Biochemist: This site on ribosome-binding factor A from Bacillota mixes greasy side chains, charges and exposed backbone. How does a small binder cover the grease without stranding polar groups away from water?

The target is: MPSYRVNRISEDVKKELVDVMRRLKDPRIKQGLISIVKVDVTSDLSYATVYVSSLEGKDSAAEAVEGFRSAAGLIRREITHRLKLRRAPEFRFVADDSIEHSTHIFKMLDDLHESHPGGNSQPE

The starting 63-residue minibinder is: SKAEEDAALWRFLRSIAIDVFRINKGYTEDEVKRMIRENGGDGNAPARTRAMLKLIREARAAQ

Predicted starting complex, target first:
């Protein structure tokens, strides 16, 4: 069973990871409309798996993953420093399709555009 | 229930918006939370869900 320490570390890693990612300049990351769905850290803290999803779909998430892999050394050093870890986990980035599977969201966004014909309000 | 489904959708959209604006648009967490609040994204259902959808649509369109 994962310990409270491992669960706390996973939450802390996700929080700091998003802040580090905000500072990366790789266009694959910056143009990707990225969300970090989940971060799983192994119980011995050796590995952290980061699930990357995109509003633009799994292909865009995969491009962002390549950007994150290119910066993996920087990310590992920053996380180690920010969380004062004795040994930083090795990061593994995986493209995730959770947002893509939410076709409901994209339909709602399209319907929102069509549902706002010029602001006619008639109080009766 | 519909209320539980709407709250879950709102939390999901809010999490997506926070990540997108922080990672892709360079906002700090506090700036995103302020932007969400000012646009009604922490308001009453269902208005908060519509506000979150509008913010996400705007982020998508700016690409």
């Amino acid at each position: 069973m994962p310990s409270y320490r491992v669960n706390r570390i996973s939450e802390d890693v996700k929080k700091e990871l998003v802040d580090v990612m905000r500072r990366l300049k790789d266009p694959r990351i910056k143009q990707g409309l990225i969300s970090i769905v989940k971060v799983d850290v192994t119980s011995d803290l050796s590995y952290a798996t980061v699930y990357v999803s995109s509003l633009e779909g799994k292909d865009s998430a995969a491009e962002a993953v390549e950007g994150f892999r290119s910066a993996a050394g920087l990310i590992r050093r920053e996380i180690t420093h920010r969380l004062k870890l004795r040994r930083a986990p090795e990061f593994r980035f995986v493209a995730d399709d959770s947002i893509e599977h939410s076709t409901h969201i994209f339909k709602m966004l399209d319907d929102l555009h069509e549902s706002h014909p010029g602001g006619n309000s008639q109080p009766e | 229930s519909k209320a539980e489904e709407d709250a879950a959708l709102w939390r999901f959209l809010r999490s997506i918006a926070i990540d997108v604006f922080r990672i892709n648009k360079g906002y700090t967490e506090d700036e995103v939370k302020r932007m969400i609040r000012e646009n009604g994204g922490d308001g009453n259902a269902p208005a908060r869900t519509r506000a979150m959808l509008k913010l996400i649509r705007e982020a998508r369109a700016a690409q």

Structural biologist: We can compare edits against the working design, the best so far. None of these binders has been made or tested; structures and outcomes alike are computed.

Biochemist: The first trial combines R22A and K54Y. Binder Arg22, in helix 1, touches target Val18 and pairs with target Asp19; Lys54, in helix 3, meets target Leu112. Is this a stronger or weaker candidate?

Structural biologist: Neither; predicted binding seems equivalent, so neither edit stays. Both new residues only graze the target, suggesting the salt bridge is dispensable.

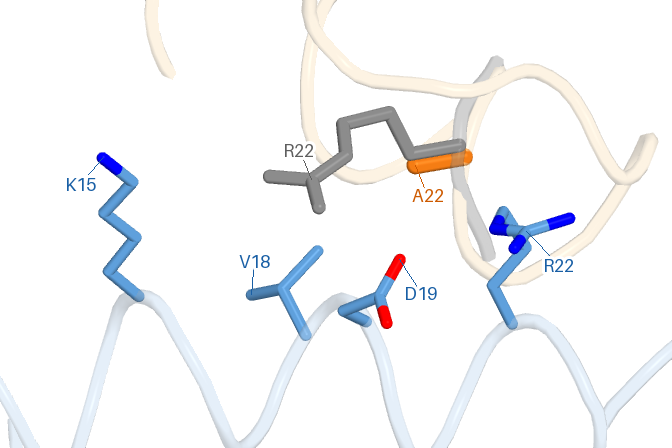
R22A is shown with the old side chain gray, the new one orange, and target Lys15, Val18, Asp19 and Arg22 blue. Throughout, dashed lines are the polar contacts of just the one model drawn; a bond that most other predictions lack is treated as absent in the text.

Biochemist: R22M replaces that same arginine, while T49L changes a helix 3 residue with no steady contact. Does binding rise?

Structural biologist: Yes, it is predicted to rise, and both edits stay. Met22 lies against target Val18, Asp19 and Arg22, and Leu49 reaches target Met108. Added nonpolar contact at either position may explain it.

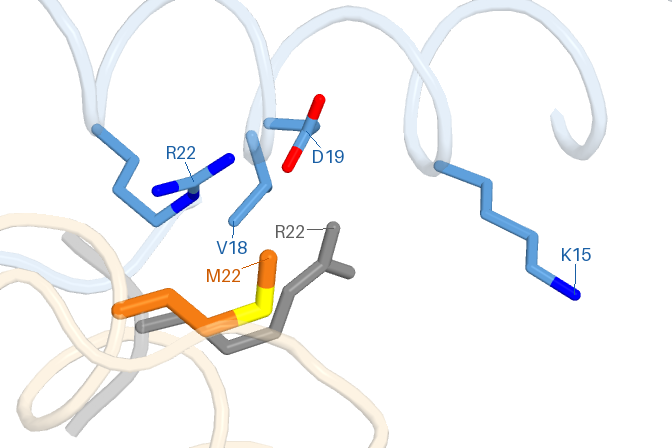
R22M is shown beside target Val18, Asp19 and Arg22.

Biochemist: Take L9N and Q63K. Leu9, in helix 1, touches target His104 and Met108; terminal Gln63 touches target Leu33 and hydrogen-bonds to the backbone of target Gln31 and Gly32. Is binding unchanged?

Structural biologist: Yes, essentially unchanged in the prediction, so neither is kept. Asn9 hydrogen-bonds to target His104, and Lys63 pairs with target Glu56. Such polar contacts may only repay the cost of shedding water.

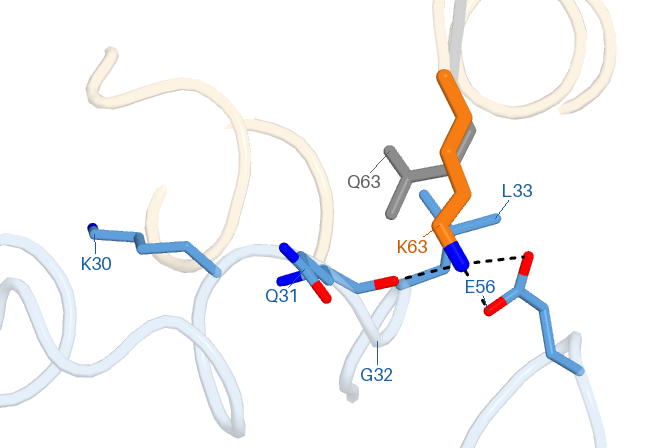
Q63K is shown near target Gln31, Gly32, Leu33 and Glu56.

Biochemist: In helix 3, Pro46 has no steady contact, while Leu53 nestles against target Met108, Leu109 and Leu112. Is P46A with L53K deleterious?

Structural biologist: No, it is predicted to be neutral, and the working design stands. Lys53 meets target Phe106 instead, perhaps offsetting the lost contacts.

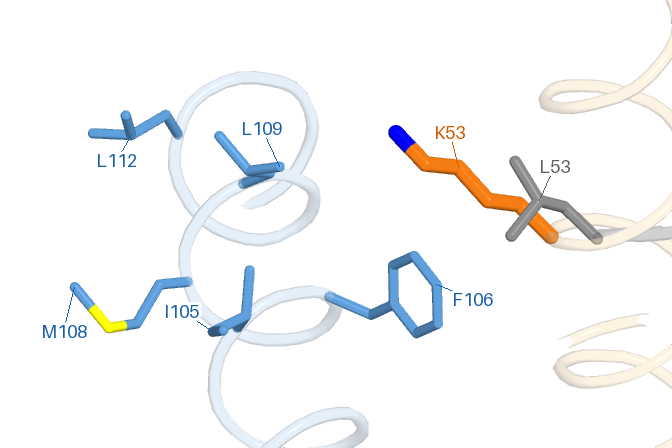
L53K is shown with target Phe106, Met108, Leu109 and Leu112.

Biochemist: Y27G changes a loop tyrosine that grazes target Arg22, and L53M replaces that same leucine. Stronger or weaker?

Structural biologist: Weaker, by prediction, so both are dropped. Binder Gly26 gains a backbone hydrogen bond to target Arg22, but Met53 finds no steady partner. Lost packing or a floppier loop could be responsible.

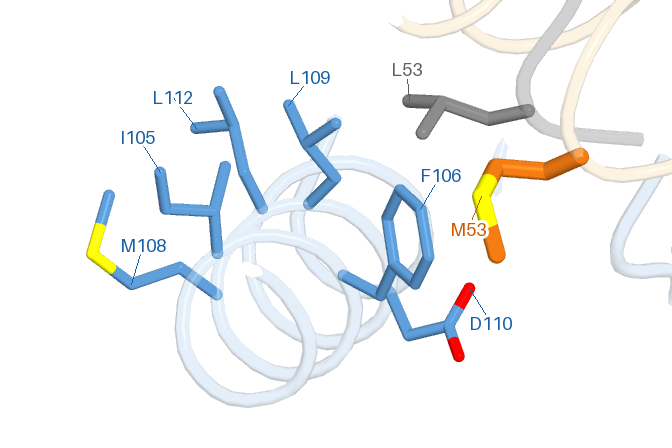
L53M is shown with target Met108, Leu109 and Leu112.

Biochemist: Now L53K comes with R48M, at a helix 3 position without steady target contact. Does binding rise?

Structural biologist: Yes, computed binding rises, and both join the working design. Lys53 lies along target Met108 and Leu112 and forms a salt bridge with target Asp111, plausibly using both its greasy stem and charged tip. Met48 makes no steady contact, so why this pairing outperforms the earlier one is unclear.

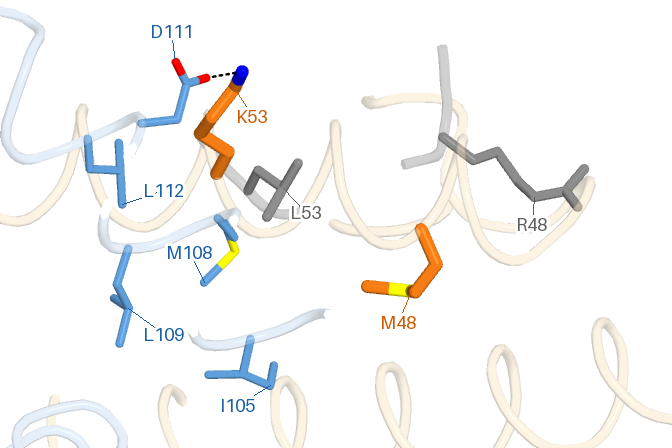
L53K and R48M are shown with target Met108, Asp111 and Leu112.

Biochemist: Ile16, in helix 1, touches target Leu55 and Ile99, and the loop's Gly26 backbone bonds to target Arg22. Do I16S and G26T leave binding unchanged?

Structural biologist: No, predicted binding drops sharply, and neither stays. The binder shifts; Ser16 keeps target Ile99 but loses Leu55, while Thr26 retains the backbone bond. Serine probably covers this greasy patch poorly, though threonine could also strain the loop.

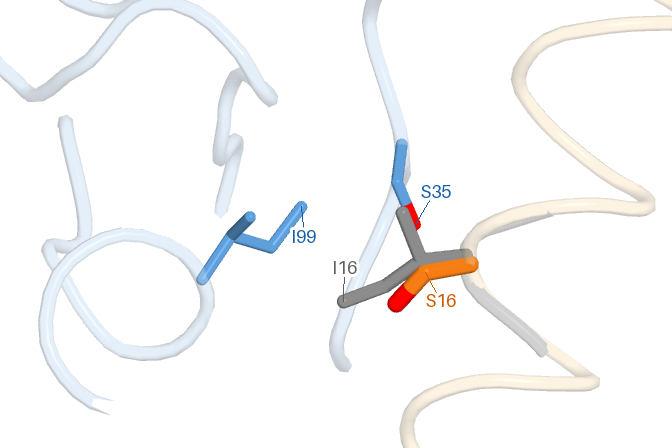
I16S is shown near target Ser35 and Ile99, with the old binder laid onto the new pose.

Biochemist: Ile23, in helix 1, sits among target Val18, Met21, Ile34 and Ile36, and Lys53 pairs with target Asp111. Is I23W with K53F deleterious?

Structural biologist: Yes, severely so in the prediction, and both are discarded. No reliable bound arrangement emerges. Tryptophan may overfill the isoleucine's niche, and phenylalanine cannot form the salt bridge.

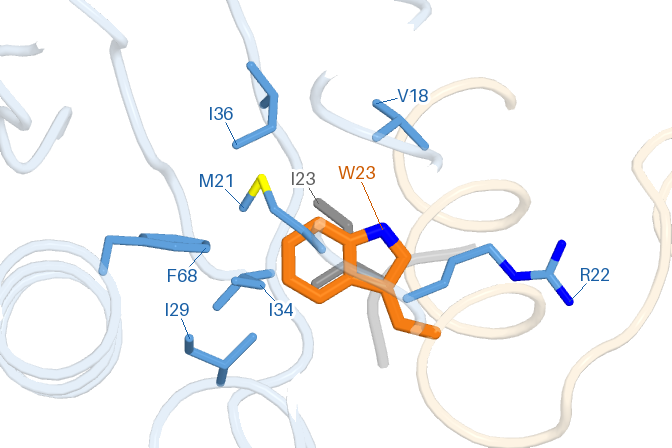
I23W is shown among target Val18, Met21, Ile34 and Ile36.

Biochemist: Would I23Y and K53I, replacing those same residues, make a stronger or weaker candidate?

Structural biologist: Much weaker, the prediction suggests, so neither stays. Again the binder cannot be placed with confidence. Aromatic bulk at position 23 is a shared suspect, but both trials also remove Lys53.

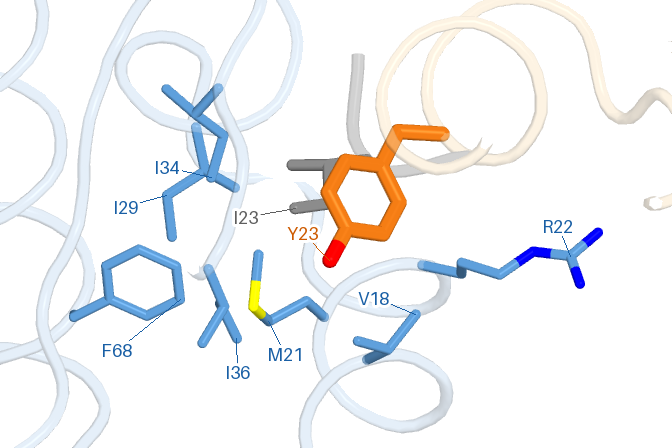
I23Y is shown among target Val18, Met21, Ile34 and Ile36.

Biochemist: Val20, in helix 1, touches target Leu33 and Leu55 and shares a backbone hydrogen bond with target Ile34. Glu29, in helix 2, brushes target Lys15. Does binding rise after V20L and E29Q?

Structural biologist: No, it is predicted to fall steeply, and both are dropped. The modelled complex is too uncertain to assign contacts. Leucine might push the closely spaced backbones apart, although its effect is not isolated.

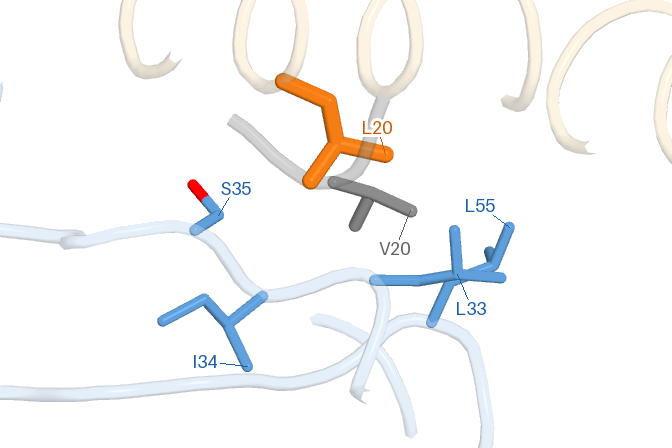
V20L is shown beside target Leu33, Ile34, Ser35 and Leu55.

Biochemist: Asn24, in helix 1, hydrogen-bonds to the backbone of target Ile29, Gly32 and Ile34; Lys53 still meets target Met108, Asp111 and Leu112. Do N24Y and K53T leave binding unchanged?

Structural biologist: No, modelled binding goes down, so the working design stands. The binder shifts, Tyr24 rests on target Gln31 and Leu33 without those hydrogen bonds, and Thr53 has no steady partner. Either loss could matter.

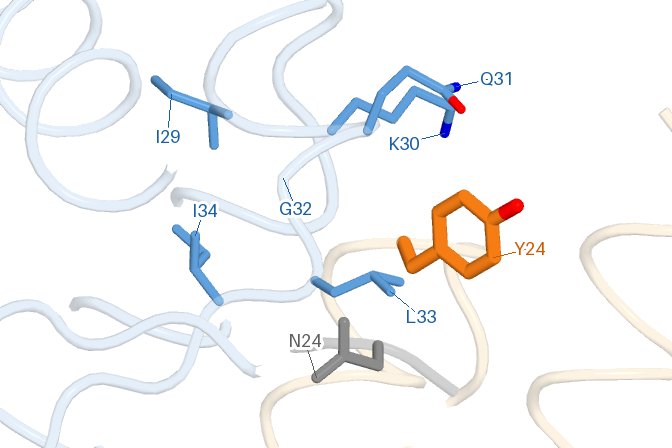
N24Y is shown against target Ile29 through Ile34.

Biochemist: M22R and K53L restore two starting residues, replacing the methionine against target Val18, Asp19 and Arg22 and that salt-bridging lysine. Is that deleterious?

Structural biologist: Yes, the predicted loss is large, so Met22 and Lys53 remain. Binder Arg22 regains its bridge to target Asp19, but Leu53 only skims target Leu109 and Leu112. Its original packing may depend on neighbours that have since changed.

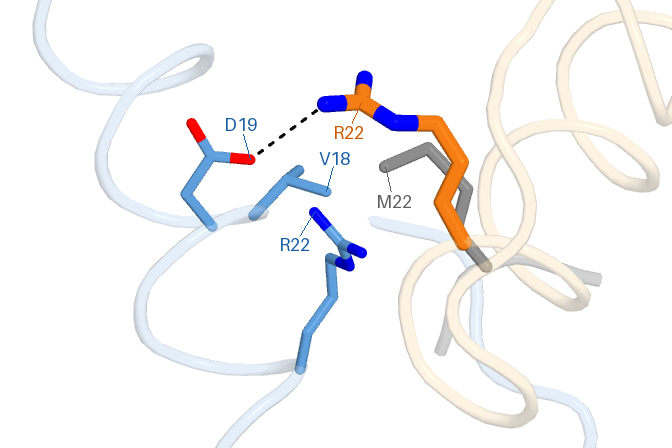
M22R is shown beside target Val18, Asp19 and Arg22.

Biochemist: Y27W and T28Q change two loop residues that brush target Arg22. Stronger or weaker?

Structural biologist: Weaker, it seems from the prediction, and neither is kept. Trp27 still only brushes that arginine, and Gln28 has no steady contact. Helix 3 contacts rearrange, but the local ones offer little explanation.

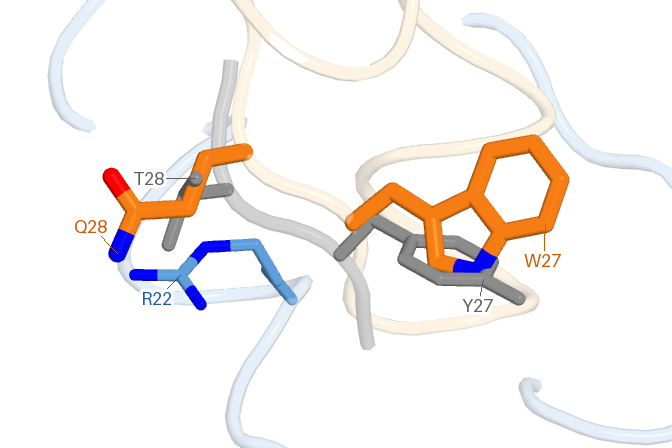
Y27W and T28Q are shown near target Arg22.

Biochemist: Neither Lys25, ending helix 1, nor Ala47, in helix 3, steadily touches the target. Does binding rise after K25F and A47D?

Structural biologist: Yes, predicted binding rises, and both are carried forward. Phe25 settles against target Leu33, while Asp47 makes no steady contact. Covering more of that leucine is a plausible reason, though Asp47 could help indirectly.

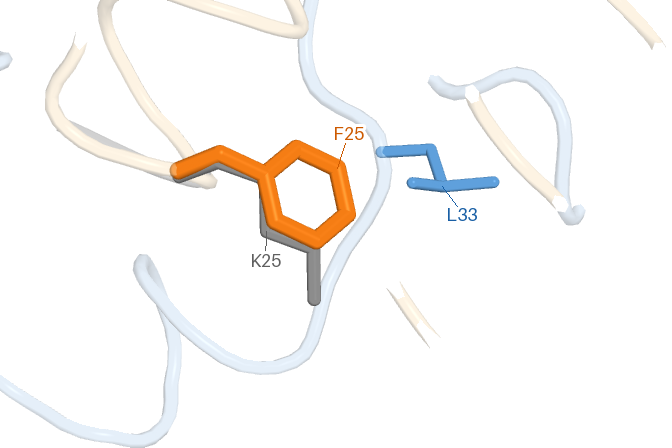
K25F is shown beside target Leu33.

Biochemist: Asn24 still bonds to the target backbone, and Ile56, in helix 3, now touches target Leu33. Do N24D and I56F leave binding unchanged?

Structural biologist: No, computed binding plunges, and both are rejected. Asp24 bonds to the backbone of target Gly32, Leu33 and Ile34 but loses Ile29, probably because aspartate cannot donate a hydrogen bond to a carbonyl. Burying its charge may cost more. Phe56 also lacks steady contact, and binder Arg60 loses its bridge to target Glu56, so either edit could be responsible.

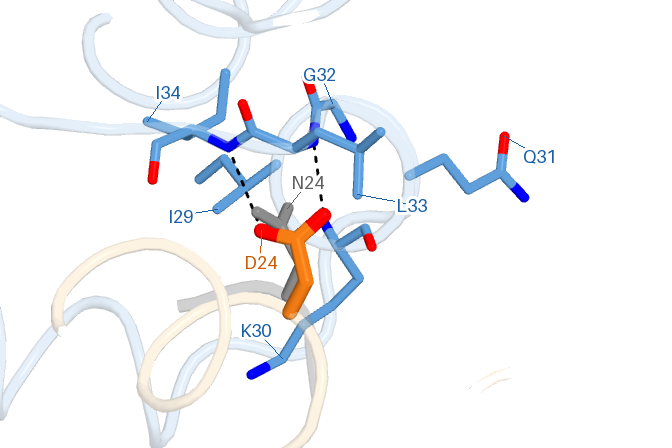
N24D is shown against target Ile29 through Ile34.

Biochemist: Leu9 now only grazes target Ile105, while Ile56 rests on target Leu33. Is L9Q with I56L deleterious?

Structural biologist: No, it is predicted to be neutral, and the working design stays. Gln9 brushes target His104, and Leu56 meets target Met108 and Leu112, apparently trading one greasy contact for another.

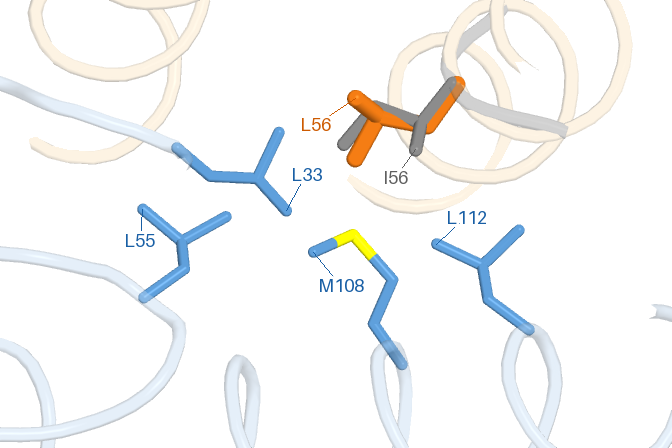
I56L is shown with target Leu33, Leu55, Met108 and Leu112, with the old binder laid onto the new pose.

Biochemist: Which design is best overall?

Structural biologist: The one carrying R22M, K25F, A47D, R48M, T49L and L53K. It is predicted to bind far better than the start, with a confidently modelled interface.

Its sequence is: SKAEEDAALWRFLRSIAIDVFMINFGYTEDEVKRMIRENGGDGNAPDMLRAMKKLIREARAAQ

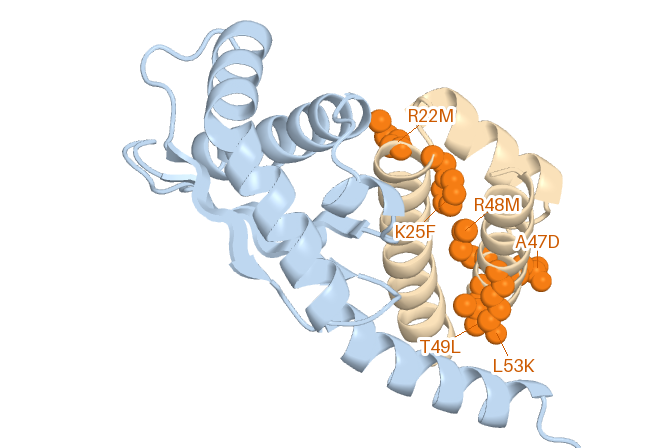
The final complex is shown with the target pale blue, the binder pale orange, and side chains that differ from the start as orange spheres.

Biochemist: What does this target want from a binder?

Structural biologist: The predictions favor an interface carried by helix 1, with compact, branched nonpolar side chains: Ile16 against target Leu55 and Ile99, Val20 against target Leu33, and Ile23 among target Val18, Met21 and Ile34. Beside them, Asn24 offers the target backbone a neutral amide that both donates and accepts hydrogen bonds. Binder Ser15 and Asp19, never varied, engage target Lys14, with the aspartate also bonding to target Ser35 and Ile36.

Around that core, they favor flexible, nonpolar Met22 over target Val18, and Phe25 and Ile56 around target Leu33, with binder Arg60 pairing with target Glu56. Lysine is favored at binder position 53 alongside Met48, although its salt bridge is not a steady feature of the final model.

They disfavor a small polar residue at binder position 16, extra bulk at 20, aromatics at 23 or 56, and tyrosine or aspartate at 24. Because the edits come in pairs, each preference is an inference, but together they point to close-fitting nonpolar contact around well-satisfied backbone hydrogen bonds.